The target was the bifunctional adenosylcobinamide kinase/adenosylcobinamide-phosphate guanylyltransferase from Bacillaceae, an enzyme of cobalamin biosynthesis. Its site combined a helical surface with a neighboring loop, offering hydrophobic side chains flanked by charged ones.

The target sequence, possibly one domain of the protein: MHVVTGGAYNGKKVWVKETYSSQLTDKSLWFNCYEETCPIHFSFDRSHFMIVIEGIEEALRHFLKREETGSAKEFFHLYVEPLLAWEKADDKRQCVLIGTDITKGLVPMDKEERKWRDETGRLLQLCVSEATDVTIVWFGLAQTIKGGKS

The starting design, a 93-residue minibinder: SRAKEEAEQLFENFLAAYGGDSPDERRANEIFQELLSREPRPVDVESISREEMIERIADYFRRHGLSEEFVEKFRRYLRYAPRLAKFLFALIQ

A model of the two together, with the target as the first chain:
Amino acid sequence: MHVVTGGAYNGKKVWVKETYSSQLTDKSLWFNCYEETCPIHFSFDRSHFMIVIEGIEEALRHFLKREETGSAKEFFHLYVEPLLAWEKADDKRQCVLIGTDITKGLVPMDKEERKWRDETGRLLQLCVSEATDVTIVWFGLAQTIKGGKS
Amino acid sequence: SRAKEEAEQLFENFLAAYGGDSPDERRANEIFQELLSREPRPVDVESISREEMIERIADYFRRHGLSEEFVEKFRRYLRYAPRLAKFLFALIQ
């Protein structure tokens, strides 16, 4: 699993598209969780080899609203672990998680926004711990901080 | 309807992660589709704990021929999915 993180509008999506351009085919799925088409689950099967989740923190936001007692740990076990297992089941498979690091900056006054901010930090830590590759994109510049060579 | 859609989505993700086109995957999907054809019965949450619901669901799948490996993974998954566990229990009982 490749985790790509950084601040909002730092070029994460563009960097992933360029880096994985040869693997982004008709057998790839790109879930944009900032749009109305964001799935509650990440539908996939044996016919797919590339899955990209754009806006994993937004998917978490929707989960936390539906599960008032929900957590990043629960979200991780329900949605991220199945993707990891799917990826491991075939050496041709690649999962990419794009997540905005919303834990930086001012603490929100709203309780739901504070919970979402804190749980996003916990989710990213869980994802990073399981990832083979971690890349930070900062102002269009990418730095791989875990893994490196494909 | 919304609960059914969520349960279908969560179960499909679990199966896709479990290991592809295995006998357990095919049998589990058959069991799930048969359960979806039933009328749910109300769950009295004061008379049964979440852990007990999960155990009864796991036992149901085991009795219907699923391996211990499948049942253990599914039990672990249900611990994080209380709405899926309640939904399945309502159909099994």
């Amino acid at each position: 699993m490749h985790v790509v993180t950084g601040g909002a509008y730092n070029g994460k999506k563009v960097w992933v598209k360029e880096t994985y351009s040869s693997q982004l085919t008709d057998k790839s799925l790109w879930f944009n969780c900032y749009e109305e088409t964001c799935p509650i689950h990440f539908s996939f099967d044996r016919s797919h080899f590339m899955i990209v989740i754009e806006g994993i923190e937004e998917a978490l936001r929707h989960f936390l609203k539906r599960e008032e007692t929900g957590s990043a740990k629960e979200f991780f076990h329900l949605y991220v672990e199945p993707l990891l297992a799917w990826e491991k089941a075939d050496d041709k498979r690649q999962c990419v998680l794009i997540g905005t690091d919303i834990t930086k900056g001012l603490v929100p006054m709203d309780k739901e926004e504070r919970k979402w901010r804190d749980e996003t930090g916990r989710l990213l830590q869980l994802c990073v711990s399981e990832a083979t590759d971690v890349t930070i994109v900062w102002f269009g510049l990418a730095q791989t901080i875990k893994g490196g060579k494909s | 309807s919304r609960a059914k859609e969520e349960a279908e989505q969560l179960f499909e993700n679990f199966l896709a992660a479990y290991g592809g086109d295995s006998p357990d995957e095919r049998r589990a999907n058959e069991i799930f589709q048969e359960l979806l054809s039933r009328e749910p019965r109300p769950v009295d949450v004061e008379s049964i704990s979440r852990e007990e619901m999960i155990e009864r669901i796991a036992d149901y799948f085991r009795r219907h021929g699923l391996s211990e490996e499948f049942v253990e993974k599914f039990r672990r998954y249900l611990r994080y999915a209380p709405r899926l566990a309640k939904f399945l229990f309502a159909l099994i009982q």

All structures were computer models, and effects on binding were predicted from their interfaces rather than measured.

At the start, the binder's first helix placed Q9 against target H41, L10 against target L78 and Y79, A16 against target F44, and A17 against target P82. From the binder's fourth helix, Y77 hydrogen-bonded to the backbone of target L78, while Y80 lay along target K73, E74, H77 and L78. Salt bridges joined binder E6, E25, R76 and R83 to target R66, R46, E81 and E67, respectively.

Variant R2E/A81G showed a predicted gain in affinity over the starting design. Binder R2, in the first helix, had held a positive charge near target R66. Glutamate found no lasting partner in this model but plausibly relieved that repulsion. Binder loop position 81 only grazed target L78 before and after, and binder D21 gained a salt bridge to target R46. The replacements were not tested separately, and both were carried forward.

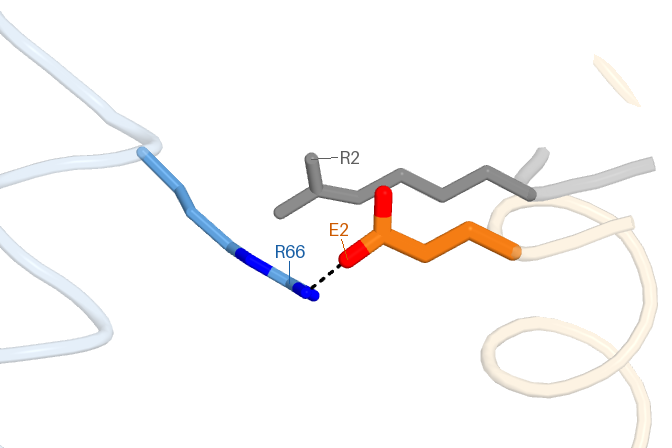
R2E is shown beside target R66, with the old side chain in gray, the new one in orange and the target in blue. In every panel, a dashed line is a polar contact in that particular model; the discussion ignores those that don't recur across predictions.

The Q9E/N13F/Y77F variant was predicted to perform far worse than the best design so far. Each original binder residue had made a hydrogen bond: Q9 to target S43, N13 to the backbone of target F42, and Y77 to the backbone of target L78. Phenylalanine side chains cannot make such bonds, but the variant could not be placed reliably on the target, leaving the cause unresolved. It was dropped.

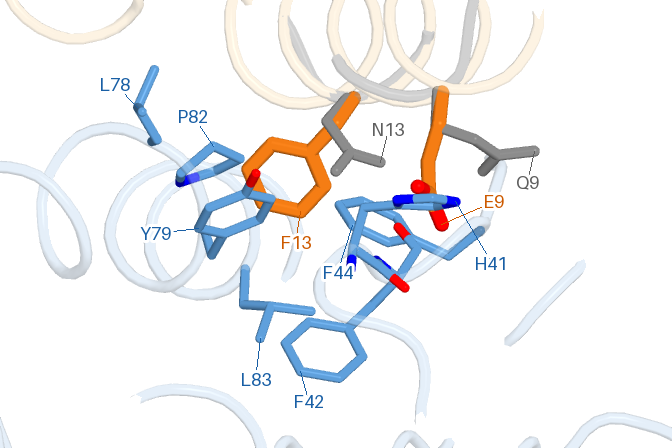
N13F and Q9E are overlaid on the earlier design's pose, near target H41, F42, F44 and Y79.

Q9T/G81W made predicted binding far weaker and was discarded. Binder Q9 had rested against target H41 and bonded to target S43, while binder G81 had skimmed target L78. No dependable complex emerged. Threonine may have been too short to reach the target loop, or tryptophan too bulky for the binder loop.

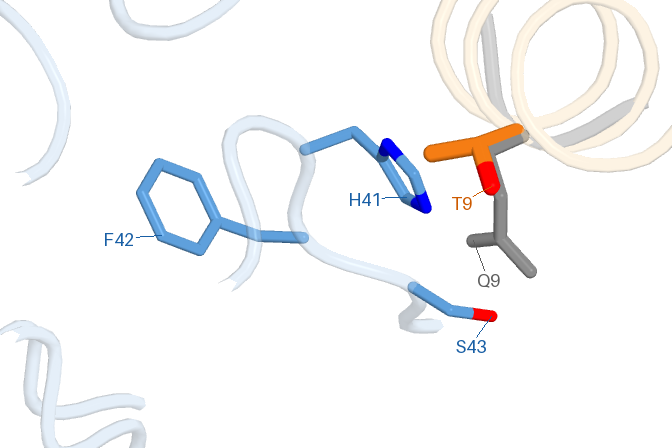
Q9T is overlaid on the earlier design's pose, near target H41, F42 and S43.

Variant E8R gave a computed gain in affinity and was kept. Neither side chain at this position in the binder's first helix held a persistent contact with the target, so the contacts did not explain the improvement. An indirect effect of reversing the charge was possible.

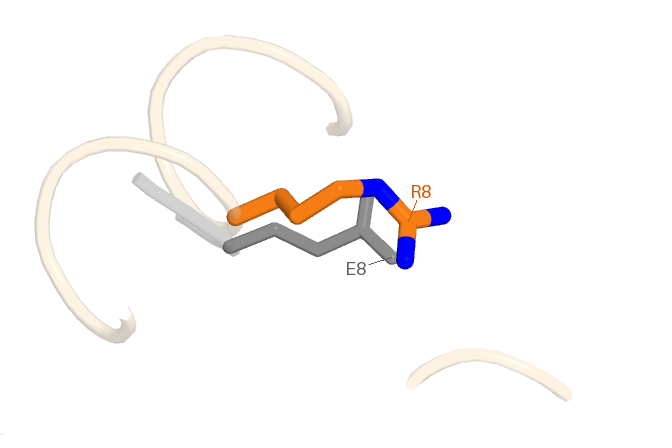
E8R is shown with no target residue close enough to draw.

Against the target, the E6I/L10W variant was predicted to fare far worse than the best design so far. Isoleucine removed the charge that had paired binder E6 with target R66, and tryptophan put a large ring where binder L10 had met target Y79. Either lost attraction or crowding could have mattered, but the modelled arrangement was too uncertain to tell. Neither replacement was retained.

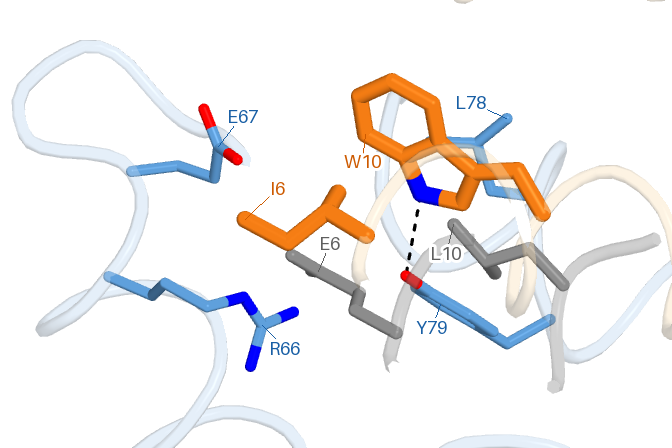
L10W and E6I are shown with target R66, E67, L78 and Y79.

L10H left predicted binding about the same. Histidine preserved the binder's contact with target Y79 and also reached target H41. The position apparently tolerated a modest, more polar ring, although the added contact brought no clear benefit. Leucine stayed.

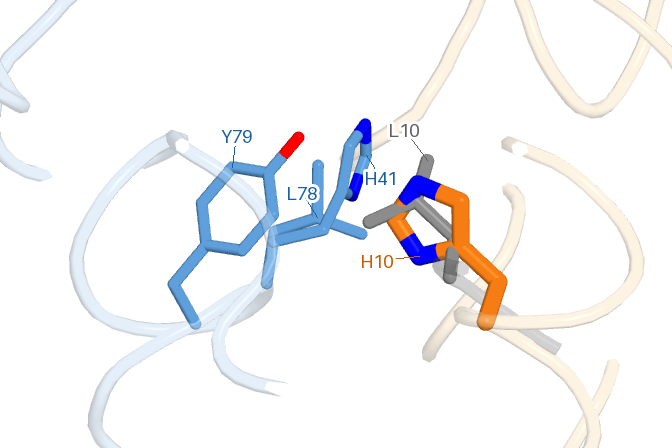
L10H is shown with target H41, L78 and Y79.

Variant L10F/E12Q showed a predicted loss in affinity and was set aside. Binder F10 gave up leucine's contact with target Y79 and only brushed target L78. Binder Q12, unlike the unengaged glutamate, hydrogen-bonded to target S43 and the F44 backbone, and the backbone of binder G19 bonded to target R46. Meanwhile, binder Y77 met target H77 but lost its bond to the target L78 backbone. The new polar contacts on the target loop seemingly failed to offset a poorer fit along the target helix.

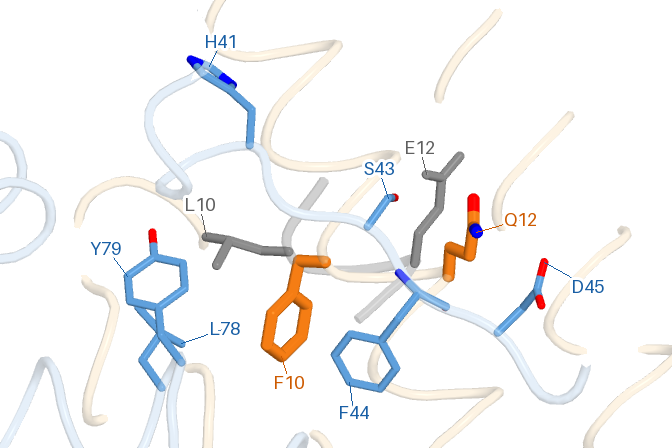
E12Q and L10F are shown with target S43, F44, L78 and Y79.

Q9F made predicted binding stronger. In the preceding model, binder Q9 had made only glancing contact with target P39 and H41. Phenylalanine settled against target H41 and S43, and binder A17 gained contact with target F44. As a lone replacement, it suggested that a broad aromatic face suited this loop better than a flexible amide. It was carried forward.

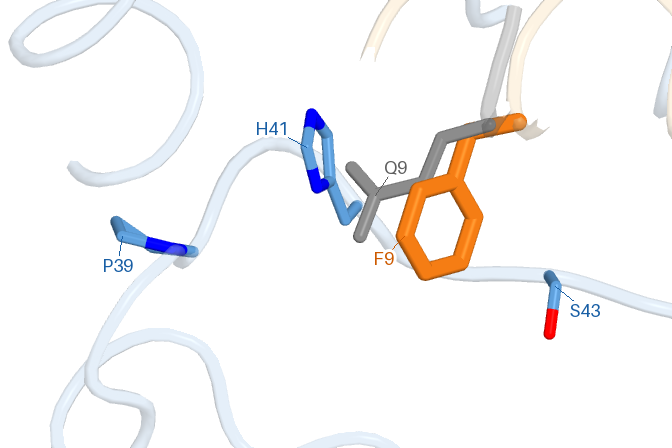
Q9F is shown with target P39, H41 and S43.

Variant F9D/Y77F/G81K brought a large computed loss in affinity. Aspartate replaced the binder ring lying against target H41 and S43, phenylalanine removed the hydroxyl bonded to the target L78 backbone, and lysine added a charge near that same leucine. Each was a plausible liability, but no trustworthy placement was found to distinguish them. The variant was rejected.

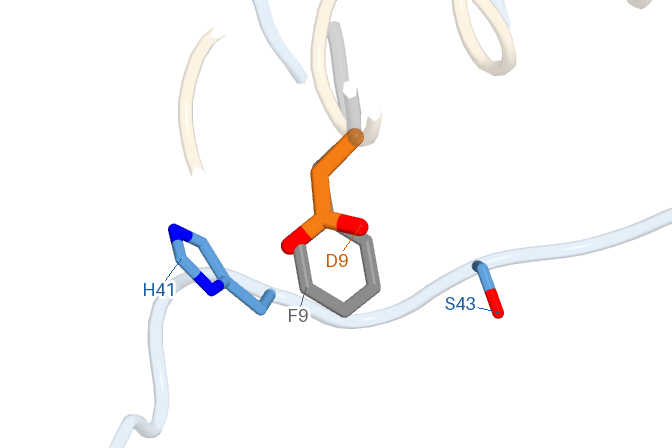
F9D is overlaid on the earlier design's pose, near target H41 and S43.

The N13F/G20F/M53L variant was predicted to perform better than the best design so far, and replaced it. Binder N13 had bonded to the target F42 backbone and touched target S43 and F44. Binder F13 instead nestled among target F44, Y79, P82 and L83, a hydrophobic cluster well suited to a phenyl ring. Binder position 20 lost its faint contact with target R46, and position 53 remained uninvolved. Elsewhere, binder Y80 gained target E74, while binder F9 and A17 parted from target S43 and F44, respectively. N13F was the likeliest contributor, though never isolated; its earlier appearance in a much poorer variant may have reflected the accompanying Q9E and Y77F.

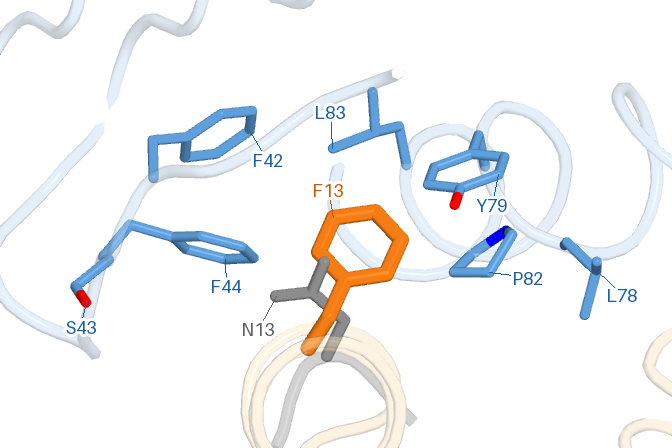
N13F is shown with target F42, F44, Y79, P82 and L83.

F9Q/Y77V made modelled binding far weaker and was not kept. Binder F9 had by then spread across target I40, H41, F42 and Y79, whereas glutamine reached only H41, albeit with a hydrogen bond. Binder V77 lost tyrosine's bond to the target L78 backbone and scarcely reached that residue. Binder L10 picked up target L78, but binder E2 lost a salt bridge it had acquired with target R66. Removing both rings probably left too much hydrophobic surface uncovered.

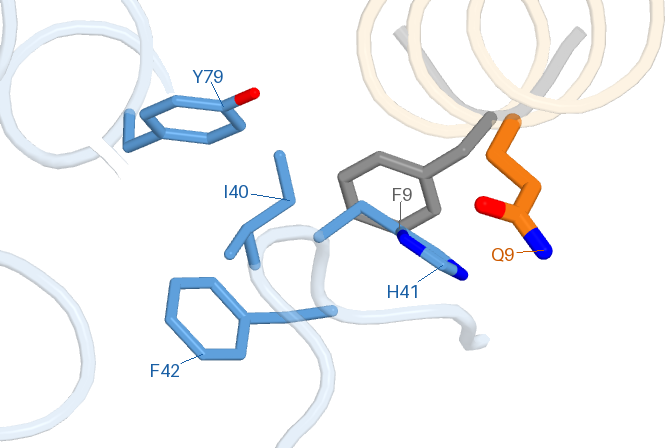
F9Q is shown with target I40, H41, F42 and Y79.

Variant E2K/L10V/Y18D gave a large predicted loss in affinity and was discarded. Lysine restored a positive charge where binder E2 had paired with target R66, and valine shortened the side chain facing target Y79. Aspartate put a charge where binder Y18 had covered the nonpolar target P82 and A85. All looked chemically unfavorable, but without a credible complex their contributions remained unknown.

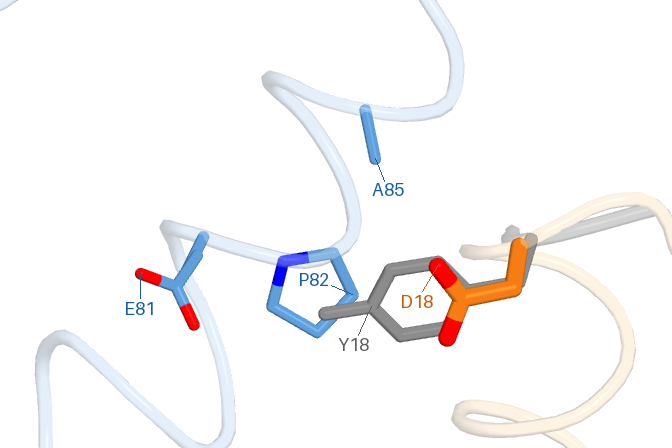
Y18D is overlaid on the earlier design's pose, near target E81, P82 and A85.

Against the target, the F13V/A17M/Y77L variant was computed to do far worse than the best design so far. Its position on the target was uncertain. Valine may have underfilled the cluster around target F44 and Y79, and methionine may have crowded target P82, where alanine had fitted. Leucine could not reproduce tyrosine's hydrogen bond to target L78. None was adopted.

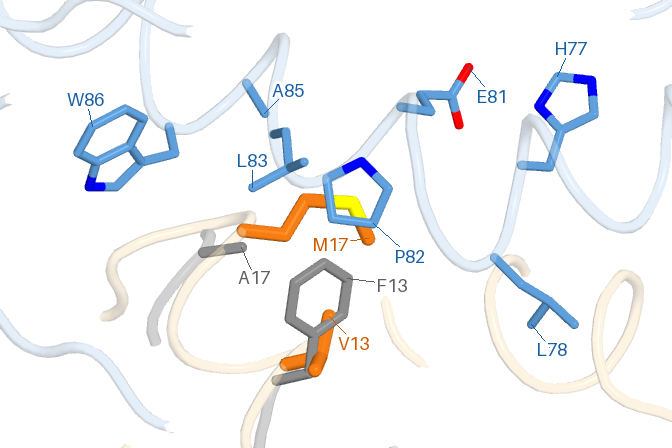
F13V and A17M are overlaid on the earlier design's pose, near target L78, P82, L83 and W86.

F89Y made no appreciable difference to predicted binding. This residue in the binder's fifth helix had no regular partner on the target as either phenylalanine or tyrosine, so the added hydroxyl presumably had little to contribute. Phenylalanine remained.

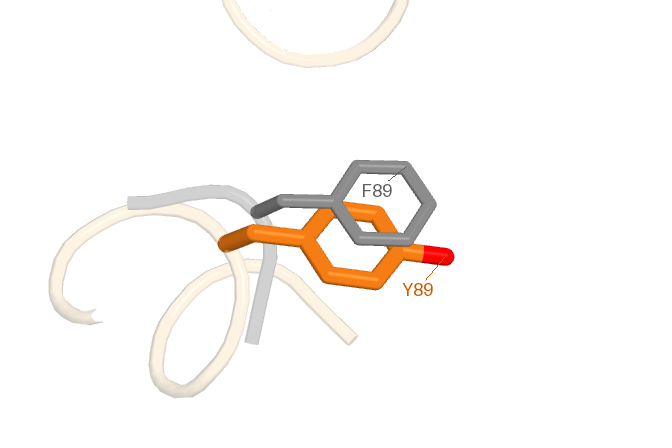
F89Y is shown with no target residue within drawing range.

Variant R41S/Y77V showed a large predicted loss in affinity and was dropped. Binder loop position 41 did not engage the target in either form. Valine at binder position 77 again forfeited the backbone hydrogen bond and most of the contact with target L78. This pointed to the tyrosine as an anchor, although an indirect effect of R41S could not be excluded.

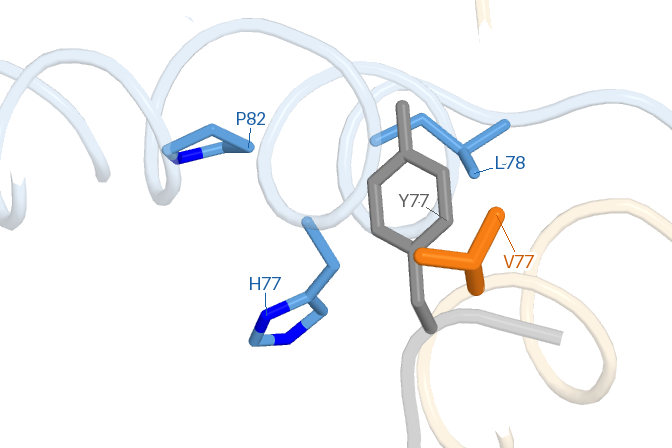
Y77V is shown with target H77, L78 and P82.

The F9I/A16F/Y18F variant was predicted to perform far worse than the best design so far and was rejected. Isoleucine removed the flat ring beside target I40, H41, F42 and Y79. Binder position 16 grew much bulkier where alanine had met target F44, and position 18 lost its hydroxyl near target P82 and A85. Poorer coverage or crowding seemed plausible, but no reliable bound arrangement was obtained.

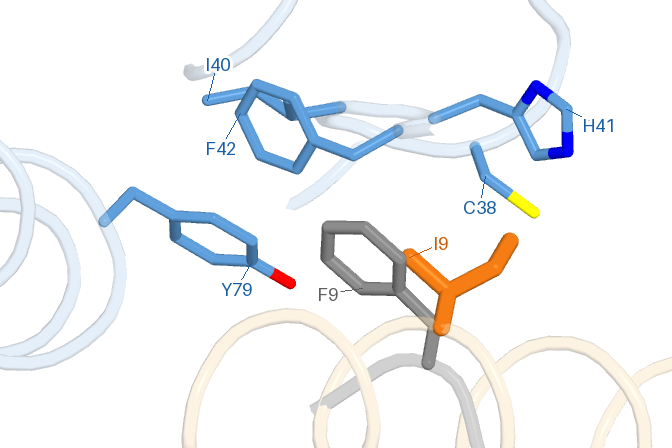
F9I is shown with target C38, I40, H41, F42 and Y79.

P42G/H64R left expected binding essentially unchanged. Binder position 42, in a loop, and position 64, in the third helix, made no sustained contact with the target before or after. The added flexibility and charge appeared to matter little there, and neither replacement was kept.

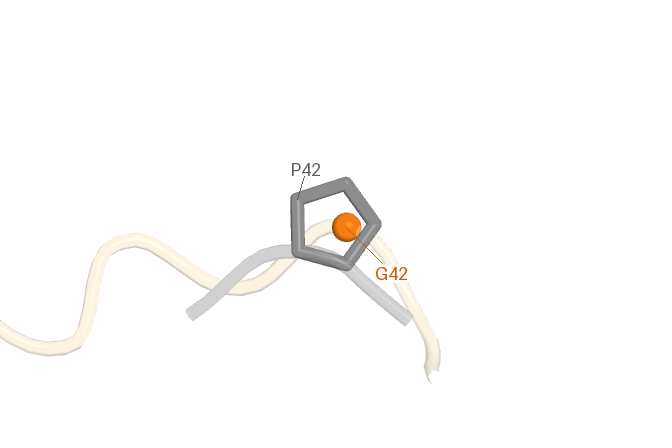
P42G is shown with no target residue near enough to include.

Variant F13L/A17L/Y80F brought a large computed loss in affinity and was set aside. Leucine replaced both the ring seated among target F44, Y79, P82 and L83 and the small alanine against target P82. Binder position 80 lost its hydroxyl beside target E74, H77 and L78. The complex could not be modelled with confidence, so no single cause emerged, but hydrophobic character alone seemed insufficient.

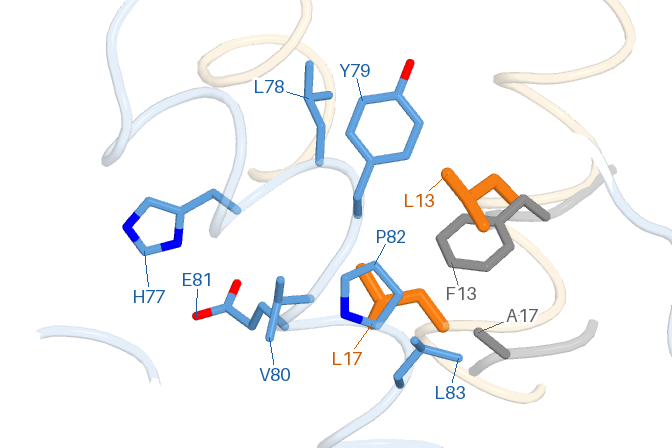
F13L and A17L are overlaid on the earlier design's pose, near target L78, Y79, P82 and L83.

The best design overall was the one produced by N13F/G20F/M53L, carrying R2E/E8R/Q9F/N13F/G20F/M53L/A81G relative to the start. It was predicted to bind far better than the starting design, and its interface was modelled with confidence.

Its sequence: SEAKEEARFLFEFFLAAYGFDSPDERRANEIFQELLSREPRPVDVESISREELIERIADYFRRHGLSEEFVEKFRRYLRYGPRLAKFLFALIQ

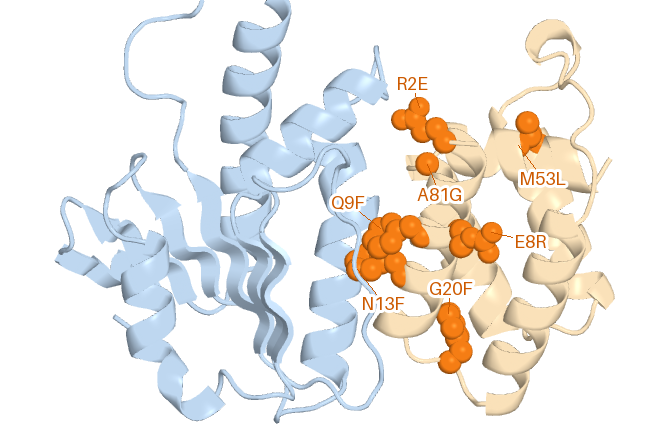
The whole final complex is shown with the target in pale blue, the binder in pale orange and side chains that differ from the start as orange spheres.

The predictions favored a binder whose first helix presented aromatic rings to the target's hydrophobic surface: F9 against target I40, H41, F42 and Y79, F13 among target F44, Y79, P82 and L83, and Y18 over target P82 and A85. Between these, the best design kept a medium-sized residue at position 10, where leucine and histidine fared similarly, and small alanines at 16 and 17. On the binder's fourth helix, the predictions favored Y77, able both to cover target L78 and to bond to its backbone, with Y80 alongside. Complementary charges bordered this core, with binder E2 and E6 facing target R66, binder R76 facing target E81, and binder R83 facing target E67. Binder R8 was also favored, for reasons the contacts did not reveal.

The predictions disfavored every variant that replaced binder Y77, removed the rings at 9 or 13, enlarged the alanines at 16 or 17, or put phenylalanine or tryptophan at 10. The same held for variants that gave up an acidic partner of target R66. Those replacements always came with others, so the cautions were firmest where the pattern recurred, above all at binder Y77 and F9.